The target is sulfide:quinone oxidoreductase from Aquamicrobium, possibly a single domain of it.

Target sequence: MWPFSLFGQPRKVHINLRHERFATANQIRPEDIPMLAEQGYAAVICVRPDNEQPNQPTFEEIAGEARKHGMKAFYIPVSSVPTVDQAERFKKVMANIDGPVLGYCRSGTRAAILYSLLER

Starting minibinder, 93 residues: QESRAARPAALAVLRLFVDAIDARDEDDELSEEELRRLAARAFAQHSENAGAAVQILRREFSPVFSAMNPEAFASFRRFLDLIEELLERRRRQ

Co-folded model of the target and the binder:
């Protein structure tokens, strides 16, 4: 079996709407930011700690690209299930953003759990 | 009103699953063998609250995983089913 397809992969970003103001996704890359900005996202929240896997974009790489497109970027790293402090920080970040927000980690799981804790 | 220990147990059980999913490189599918080990560990660590924990996880977190992708959802459902199988065995003893 070939390690990679020569014709490219299907679209790599899988965006899951959770609420009209919040969506989750698997790992995004800097090259995804222009599309996210065009789709109207006001901010991204990186829920994935830097250096979890090789070739993982850093938060600063994503944040740098987001700034070029008028998007805010926030870093709330969660290594497993979110803590109370992480949920409180997430709540404060969401309160200061006007518009739709995209949260991401490796698979979107941690971002989705983090959002679900706001509904408590 | 649920037991005060049920929600902390549910979150601890969820952590076992999330850690396993997040350790994967390319997909969100856990093997049957991995799921059985996780279920056994969850049951051993939280046996007094396992039933209530599963009920909380089904109610509150099934919608989270069902909205993600089929692989993660299938694994999550199987994980909970396996814990319930262990609960049924205990009840028959």
């Amino acid at each position: 079996m070939w390690p990679f397809s020569l014709f490219g992969q299907p679209r790599k970003v899988h965006i899951n709407l959770r609420h009209e103001r919040f969506a989750t996704a698997n790992q995004i890359r800097p090259e995804d930011i222009p599309m996210l900005a065009e789709q109207g996202y006001a901010a991204v929240i990186c829920v994935r700690p830097d250096n979890e896997q090789p070739n993982q974009p850093t938060f600063e790489e994503i944040a740098g690209e987001a700034r070029k497109h008028g998007m805010k970027a926030f870093y709330i790293p969660v290594s497993s299930v979110p803590t109370v402090d992480q949920a409180e920080r997430f709540k404060k970040v969401m309160a200061n953003i006007d518009g739709p927000v995209l949260g991401y980690c490796r698979s979107g799981t941690r971002a989705a759990i983090l959002y679900s804790l706001l509904e408590r | 009103q649920e037991s005060r220990a049920a929600r902390p147990a549910a979150l601890a059980v969820l952590r076992l699953f999330v850690d396993a999913i997040d350790a994967r490189d390319e997909d969100d599918e856990l093997s049957e063998e991995e799921l059985r080990r996780l279920a056994a560990r969850a049951f051993a660590q939280h046996s007094e609250n396992a039933g209530a924990a599963v009920q909380i996880l089904r109610r509150e977190f099934s919608p989270v995983f069902s909205a993600m992708n089929p692989e993660a959802f299938a694994s999550f459902r199987r994980f909970l089913d396996l814990i319930e199988e262990l609960l049924e065995r205990r009840r028959r003893q």

The site combines hydrophobic surface at target V81, A112 and I113 with the target arginines R18, R106 and R110. Binder helix 1 covers target S80 and V81, the following loop meets target R106, and helix 2 lies along target T109 to I113. Nothing here is measured: structures and binding outcomes alike are computed.

## Mutant 1

R7F replaces a helix 1 arginine that has no stable target contact. Carrying it, the binder forms a stronger predicted interaction than the starting design and becomes the incumbent. Binder F7 rests against target L117 and R120, probably supplying nonpolar contact while removing a like charge. Binder F61 gains target L117, and binder P63 gains a backbone hydrogen bond to target R18, although binder D28 loses its salt bridge to target R106.

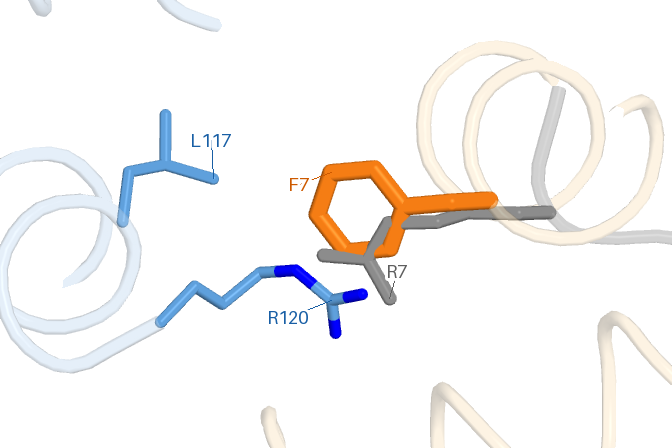
R7F beside target L117 and R120, with the old side chain gray, the new one orange and target residues blue. Dashes in these pictures mark polar contacts in a single prediction; the discussion ignores those that don't recur across predictions.

## Mutant 2

E26P changes a loop residue grazing target R106, and M68Q a helix 2 residue lying against target T109. The model says the pair strengthens the interface, and both are kept. Binder P26 remains peripheral, while binder Q68 hydrogen-bonds to target R18 and T109. An amide plausibly suits this polar spot, but neither replacement is tested alone.

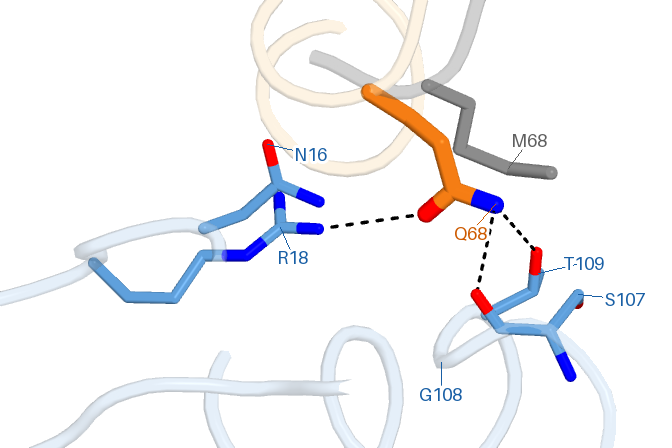
M68Q with target R18, S107 and T109.

## Mutant 3

L11F and L14Y enlarge helix 1 leucines, the first skimming target V81 and L117, the second seated on target V81 and I113. R24K alters a loop residue brushing target R106. Of incumbent and mutant, the better predicted binder is the incumbent, by far. No reliable pose emerges; the rings may crowd the interface.

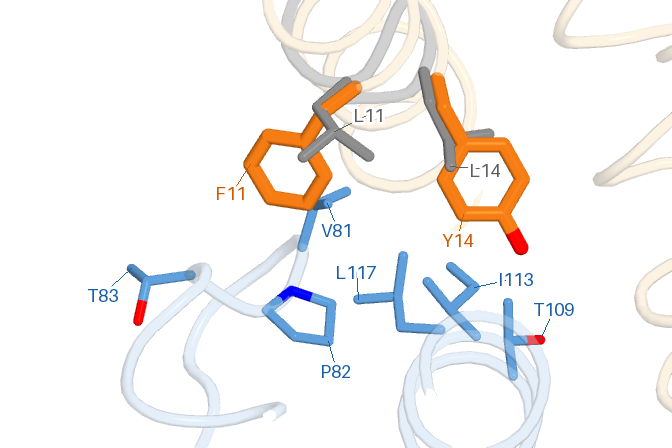
L11F and L14Y overlaid on the earlier pose, with target V81, I113 and L117.

## Mutant 4

L14F changes the leucine on target V81 and I113, A67S a helix 2 alanine grazing target N16 and R18, and Q68V the glutamine bonded to target R18 and T109. Swapping these in is expected to leave a much weaker binder. The model cannot place it confidently. Added bulk or lost hydrogen bonds could be responsible.

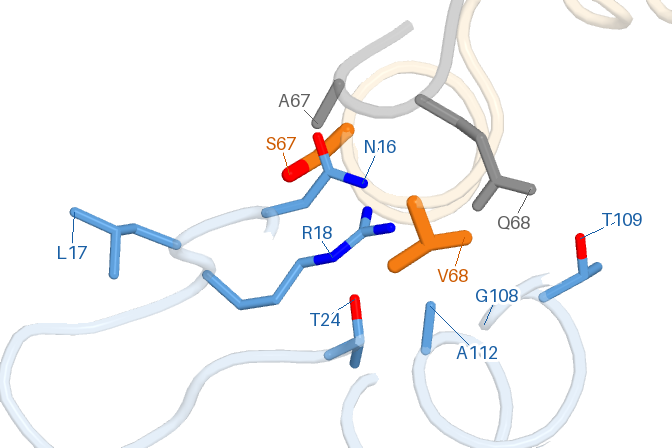
Q68V and A67S overlaid on the earlier pose, with target N16, R18 and T109.

## Mutant 5

F7R and Q68M remove the ring on target L117 and R120 and the amide bonded to target R18 and T109. With these reversions, the predicted interaction is far weaker than the incumbent's. Binder R7 sits near target R120, suggesting repulsion, and binder M68 trades hydrogen bonding for packing against target T109 and A112. Binder L14 and F61 also lose contacts.

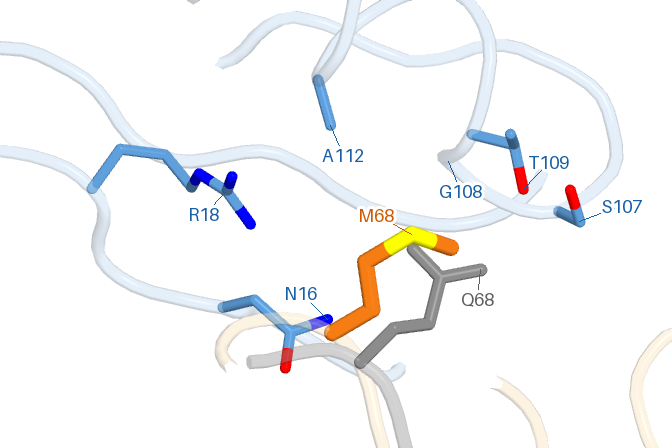
Q68M with target R18, T109 and A112.

## Mutant 6

L14R and V18T put polar groups where helix 1 covers target V81 and I113, while E60R replaces helix 2's salt-bridge partner for target R120. The model says the set greatly weakens the interface. It finds no dependable pose, perhaps because hydrophobic packing and charge pairing both suffer.

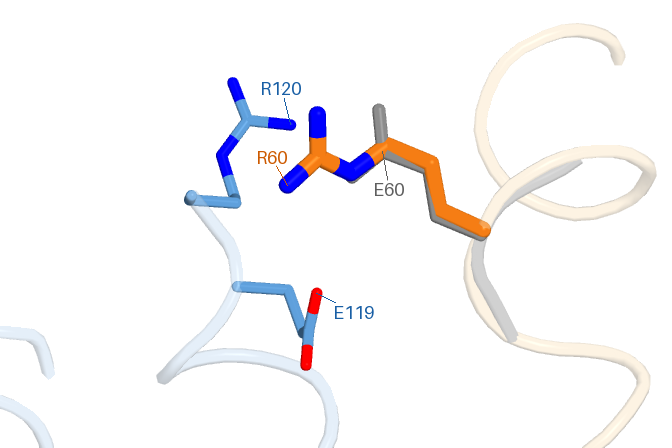
E60R overlaid on the earlier pose, with target E119 and R120.

## Mutant 7

E60R alone reverses the charge paired with target R120. Between this mutant and the incumbent, the prediction favors the incumbent. Binder R60 only skims target S116, L117, E119 and R120; binder F7 loses target R120, and binder P63 its bond to target R18. The missing salt bridge is the likely cause.

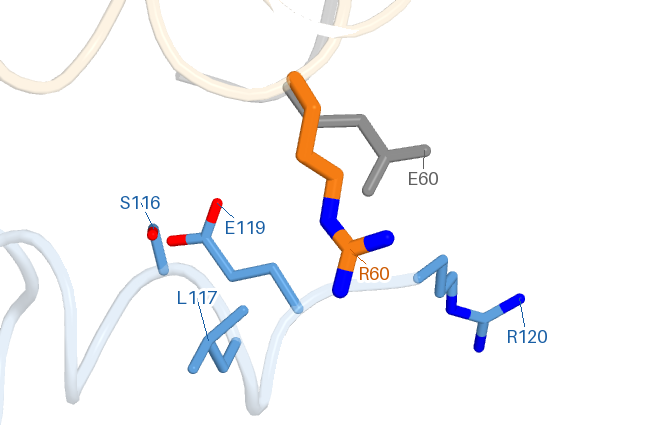
E60R with target S116, L117, E119 and R120.

## Mutant 8

L11M changes a light contact with target V81 and L117, R15K a helix 1 residue against target V81, and A67G a marginal contact with target N16 and R18. Together they are expected to make a stronger binder, which becomes the incumbent. Binder M11 now packs against target V81, binder K15 spans target S80 and V81, and binder G67 stays marginal. Flexible chains may fit this target loop better, though the credit cannot be divided.

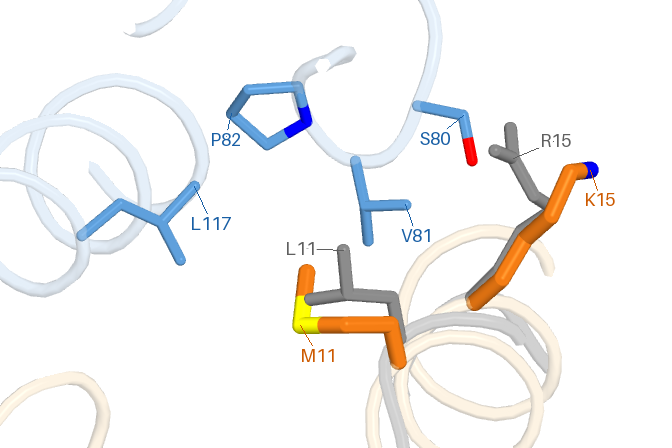
R15K and L11M with target S80, V81 and L117.

## Mutant 9

P26S replaces the loop proline against target R106. In helix 2, P63R changes a residue whose backbone bonds to target R18, and F65H the ring on target T109. Carrying these, the binder has a far weaker computed interaction than the incumbent. Its placement is uncertain; lost proline rigidity or a more polar ring might explain the drop.

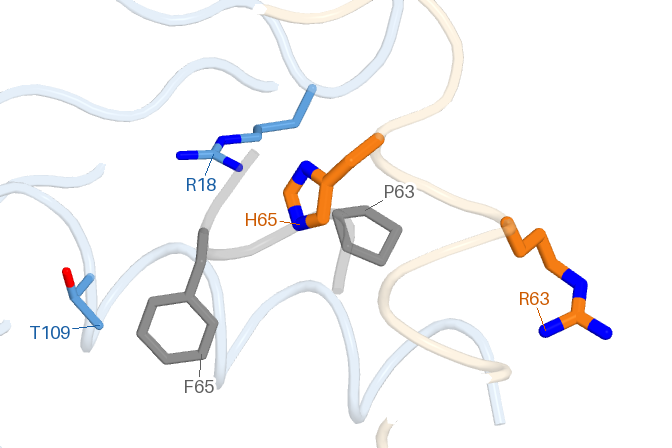
F65H and P63R overlaid on the earlier pose, with target R18 and T109.

## Mutant 10

G67F adds a ring where glycine grazes target N16 and R18. The model says this weakens the interface severely. The ring gains little contact, and binder P63 and V64 lose their backbone bonds to target R18. Bulk here probably shifts the segment, at a cost that new contacts from binder Q68 to target T24 and A112 do not repay.

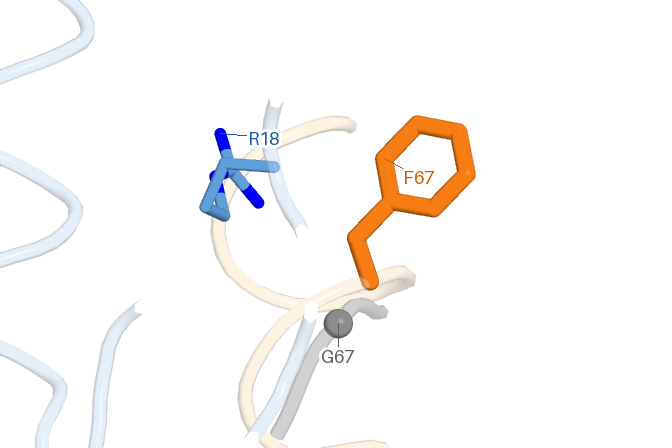
G67F with target R18.

## Mutant 11

R77Q and I83V alter helix 3 residues lacking steady target contact. Neither mutant nor incumbent is clearly the better predicted binder, so the incumbent stays. The new residues also remain off the interface, presumably explaining the tie.

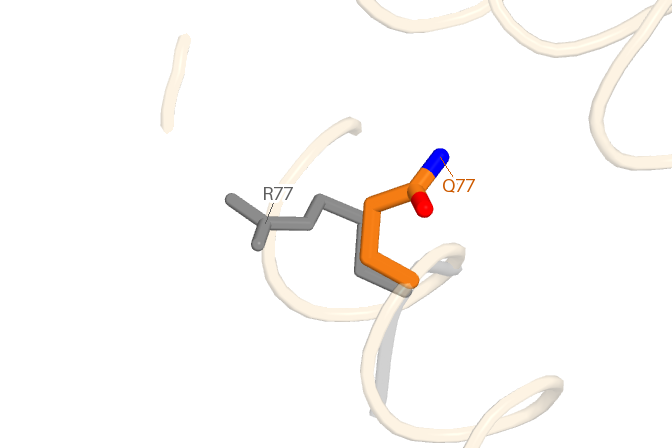
R77Q, with no target residue close enough to draw.

## Mutant 12

V64A trims a helix 2 residue that covers target A112 and I113 and bonds through its backbone to target R18. F65S removes the ring on target T109. Swapping in both is predicted to leave a far weaker binder. No convincing pose results, plausibly because too much hydrophobic surface is gone.

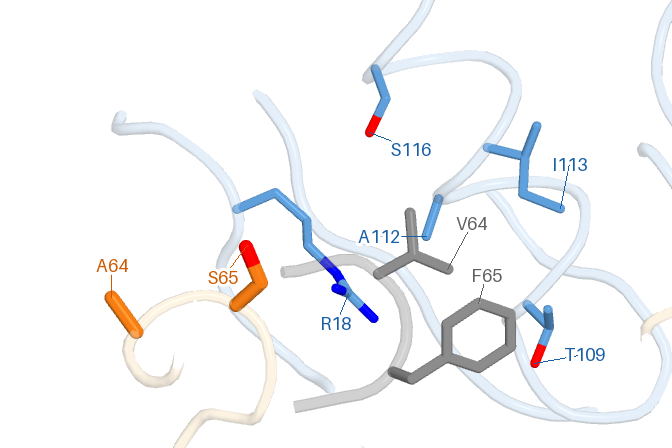
V64A and F65S overlaid on the earlier pose, with target T109, A112 and I113.

## Mutant 13

A40L enlarges a helix 2 residue with no lasting target contact. The modelled interaction roughly matches the incumbent's, and the replacement is dropped. Leucine likewise fails to engage the target, so it probably has nothing to add.

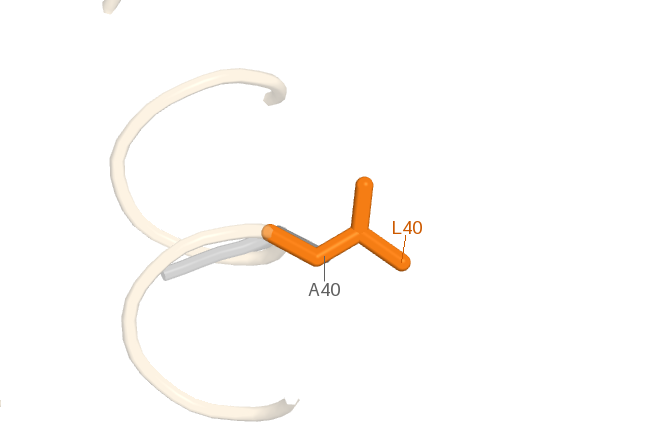
A40L, with no target residue close enough to draw.

## Mutant 14

F7Y adds a hydroxyl to the ring on target R120, D25F changes a loop residue brushing target R106, and P63E replaces the proline bonded to target R18. The model says the interface stays about as strong, and the incumbent remains.

Binder Y7 adds a hydrogen bond to target R120, and binder F25 settles against target N26, R106 and S107. However, binder E63 approaches the like-charged target E119, and binder R24 and P26 lose contacts with target R106. Gains and losses may cancel.

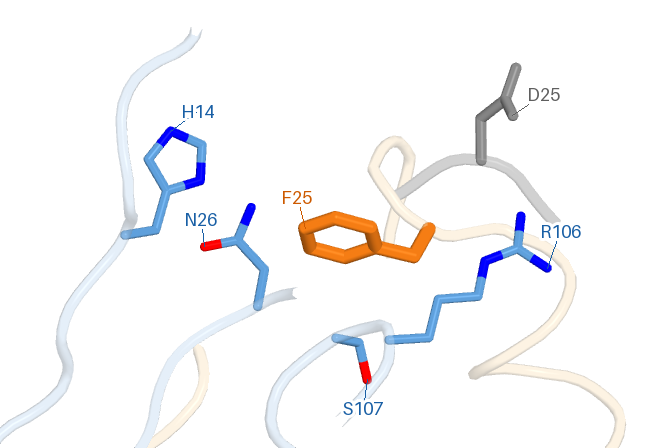
D25F with target N26, R106 and S107, the old binder overlaid on the new pose.

## Mutant 15

D22E lengthens the helix 1 acid that pairs with target R110 and bonds through its backbone to target R106. F65Y modifies the ring on target T109, and G67K the glycine near target N16 and R18. Of the two designs, the incumbent is much the better predicted binder.

Binder E22 forms salt bridges with target R106 and R110, binder Y65 keeps its packing, and binder K67 bonds to the backbone of target L17. Yet binder P63 and V64 lose their bonds to target R18, as with G67F, making bulk at binder position 67 the suspect.

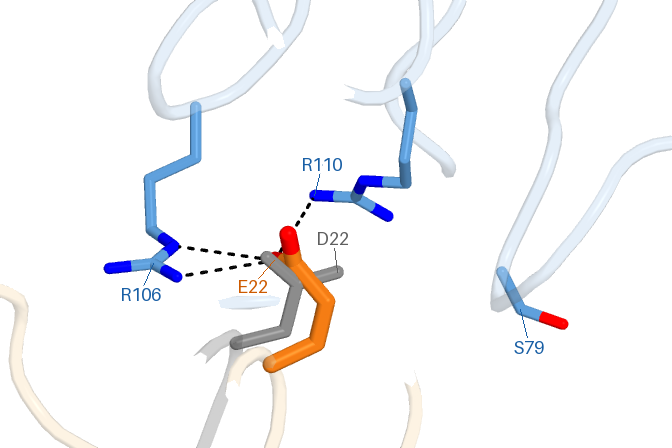
D22E with target S79, R106 and R110.

## Mutant 16

L14V shortens the leucine on target V81 and I113, and K15E reverses the charge over target S80 and V81. These replacements are expected to leave the binder much weaker. Binder E15 keeps its packing, but binder V14 scarcely reaches target V81, and binder P26 and F61 lose contacts. Insufficient hydrophobic reach is a likely reason, though charge may contribute.

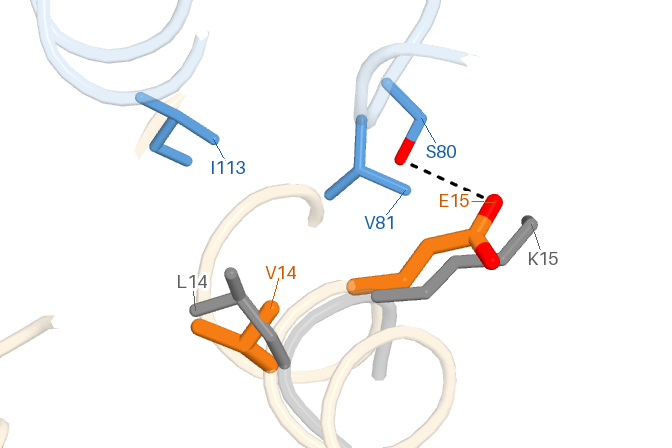
K15E and L14V with target S80, V81 and I113.

## Mutant 17

F7Y alters the ring on target R120, L14F the leucine on target V81 and I113, and F65D the ring on target T109. With all three, the predicted interaction falls far below the incumbent's. There is no trustworthy pose to inspect, but crowding or a buried acid could be at fault.

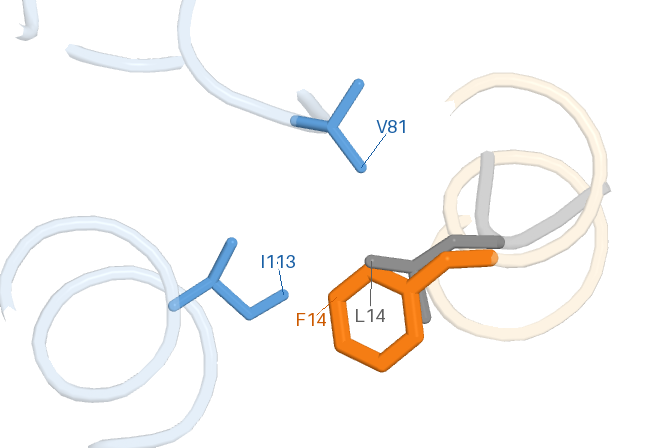
L14F overlaid on the earlier pose, with target V81 and I113.

## Mutant 18

F7Q exchanges the ring against target R120 for a neutral amide. The model says this weakens the interface. Binder Q7 finds no stable contact, and binder L14, K15 and F61 lose some packing. The ring itself therefore seems useful, beyond removing a positive charge.

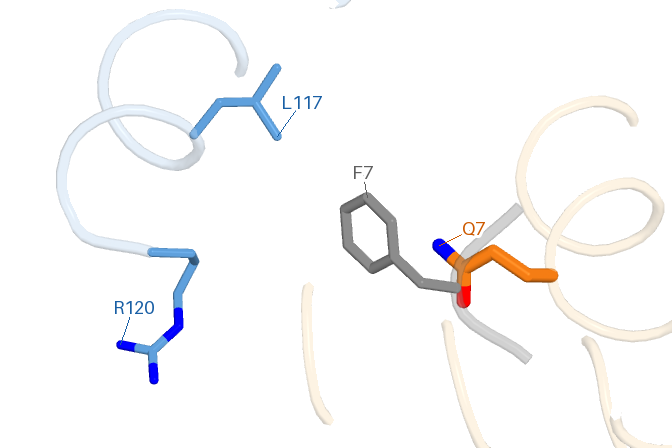
F7Q with target L117 and R120.

## The best design

Mutant 8 is the best overall, carrying R7F, L11M, R15K, E26P, A67G and M68Q. It is predicted to bind far better than the start, with a confidently modelled interface.

Final sequence: QESRAAFPAAMAVLKLFVDAIDARDPDDELSEEELRRLAARAFAQHSENAGAAVQILRREFSPVFSGQNPEAFASFRRFLDLIEELLERRRRQ

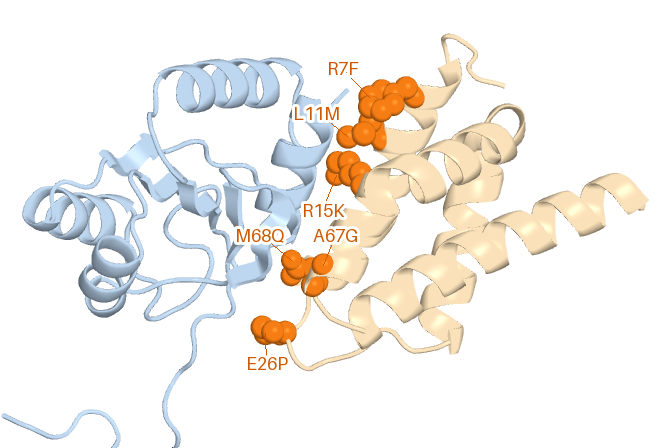
The final complex, with the target pale blue, the binder pale orange and side chains that differ from the start as orange spheres.

## What the target wants

The predictions favor hydrophobic packing from both helices. On helix 1, that means an aromatic at binder position 7 against target R120, leucine at 14 across target V81 and I113, and binder M11, K15 and V18 around target V81. On helix 2, binder F61, V64 and F65 cover the target helix from T109 to L117.

Around this core, they favor an acid at binder position 60 for target R120 and a very small residue at 67, which appears to let the backbone of binder P63 and V64 reach target R18. The best design also pairs binder Q68 with target R18 and S107, binder D19 with target S80, binder D22 with target R110, and binder P26 with target R106, though none is tested alone.

The predictions disfavor arginine or glutamine at binder position 7, arginine at 60 and bulk at 67. On evidence from combined replacements only, they also argue against changing binder L14 or putting small or polar residues at binder positions 64 and 65.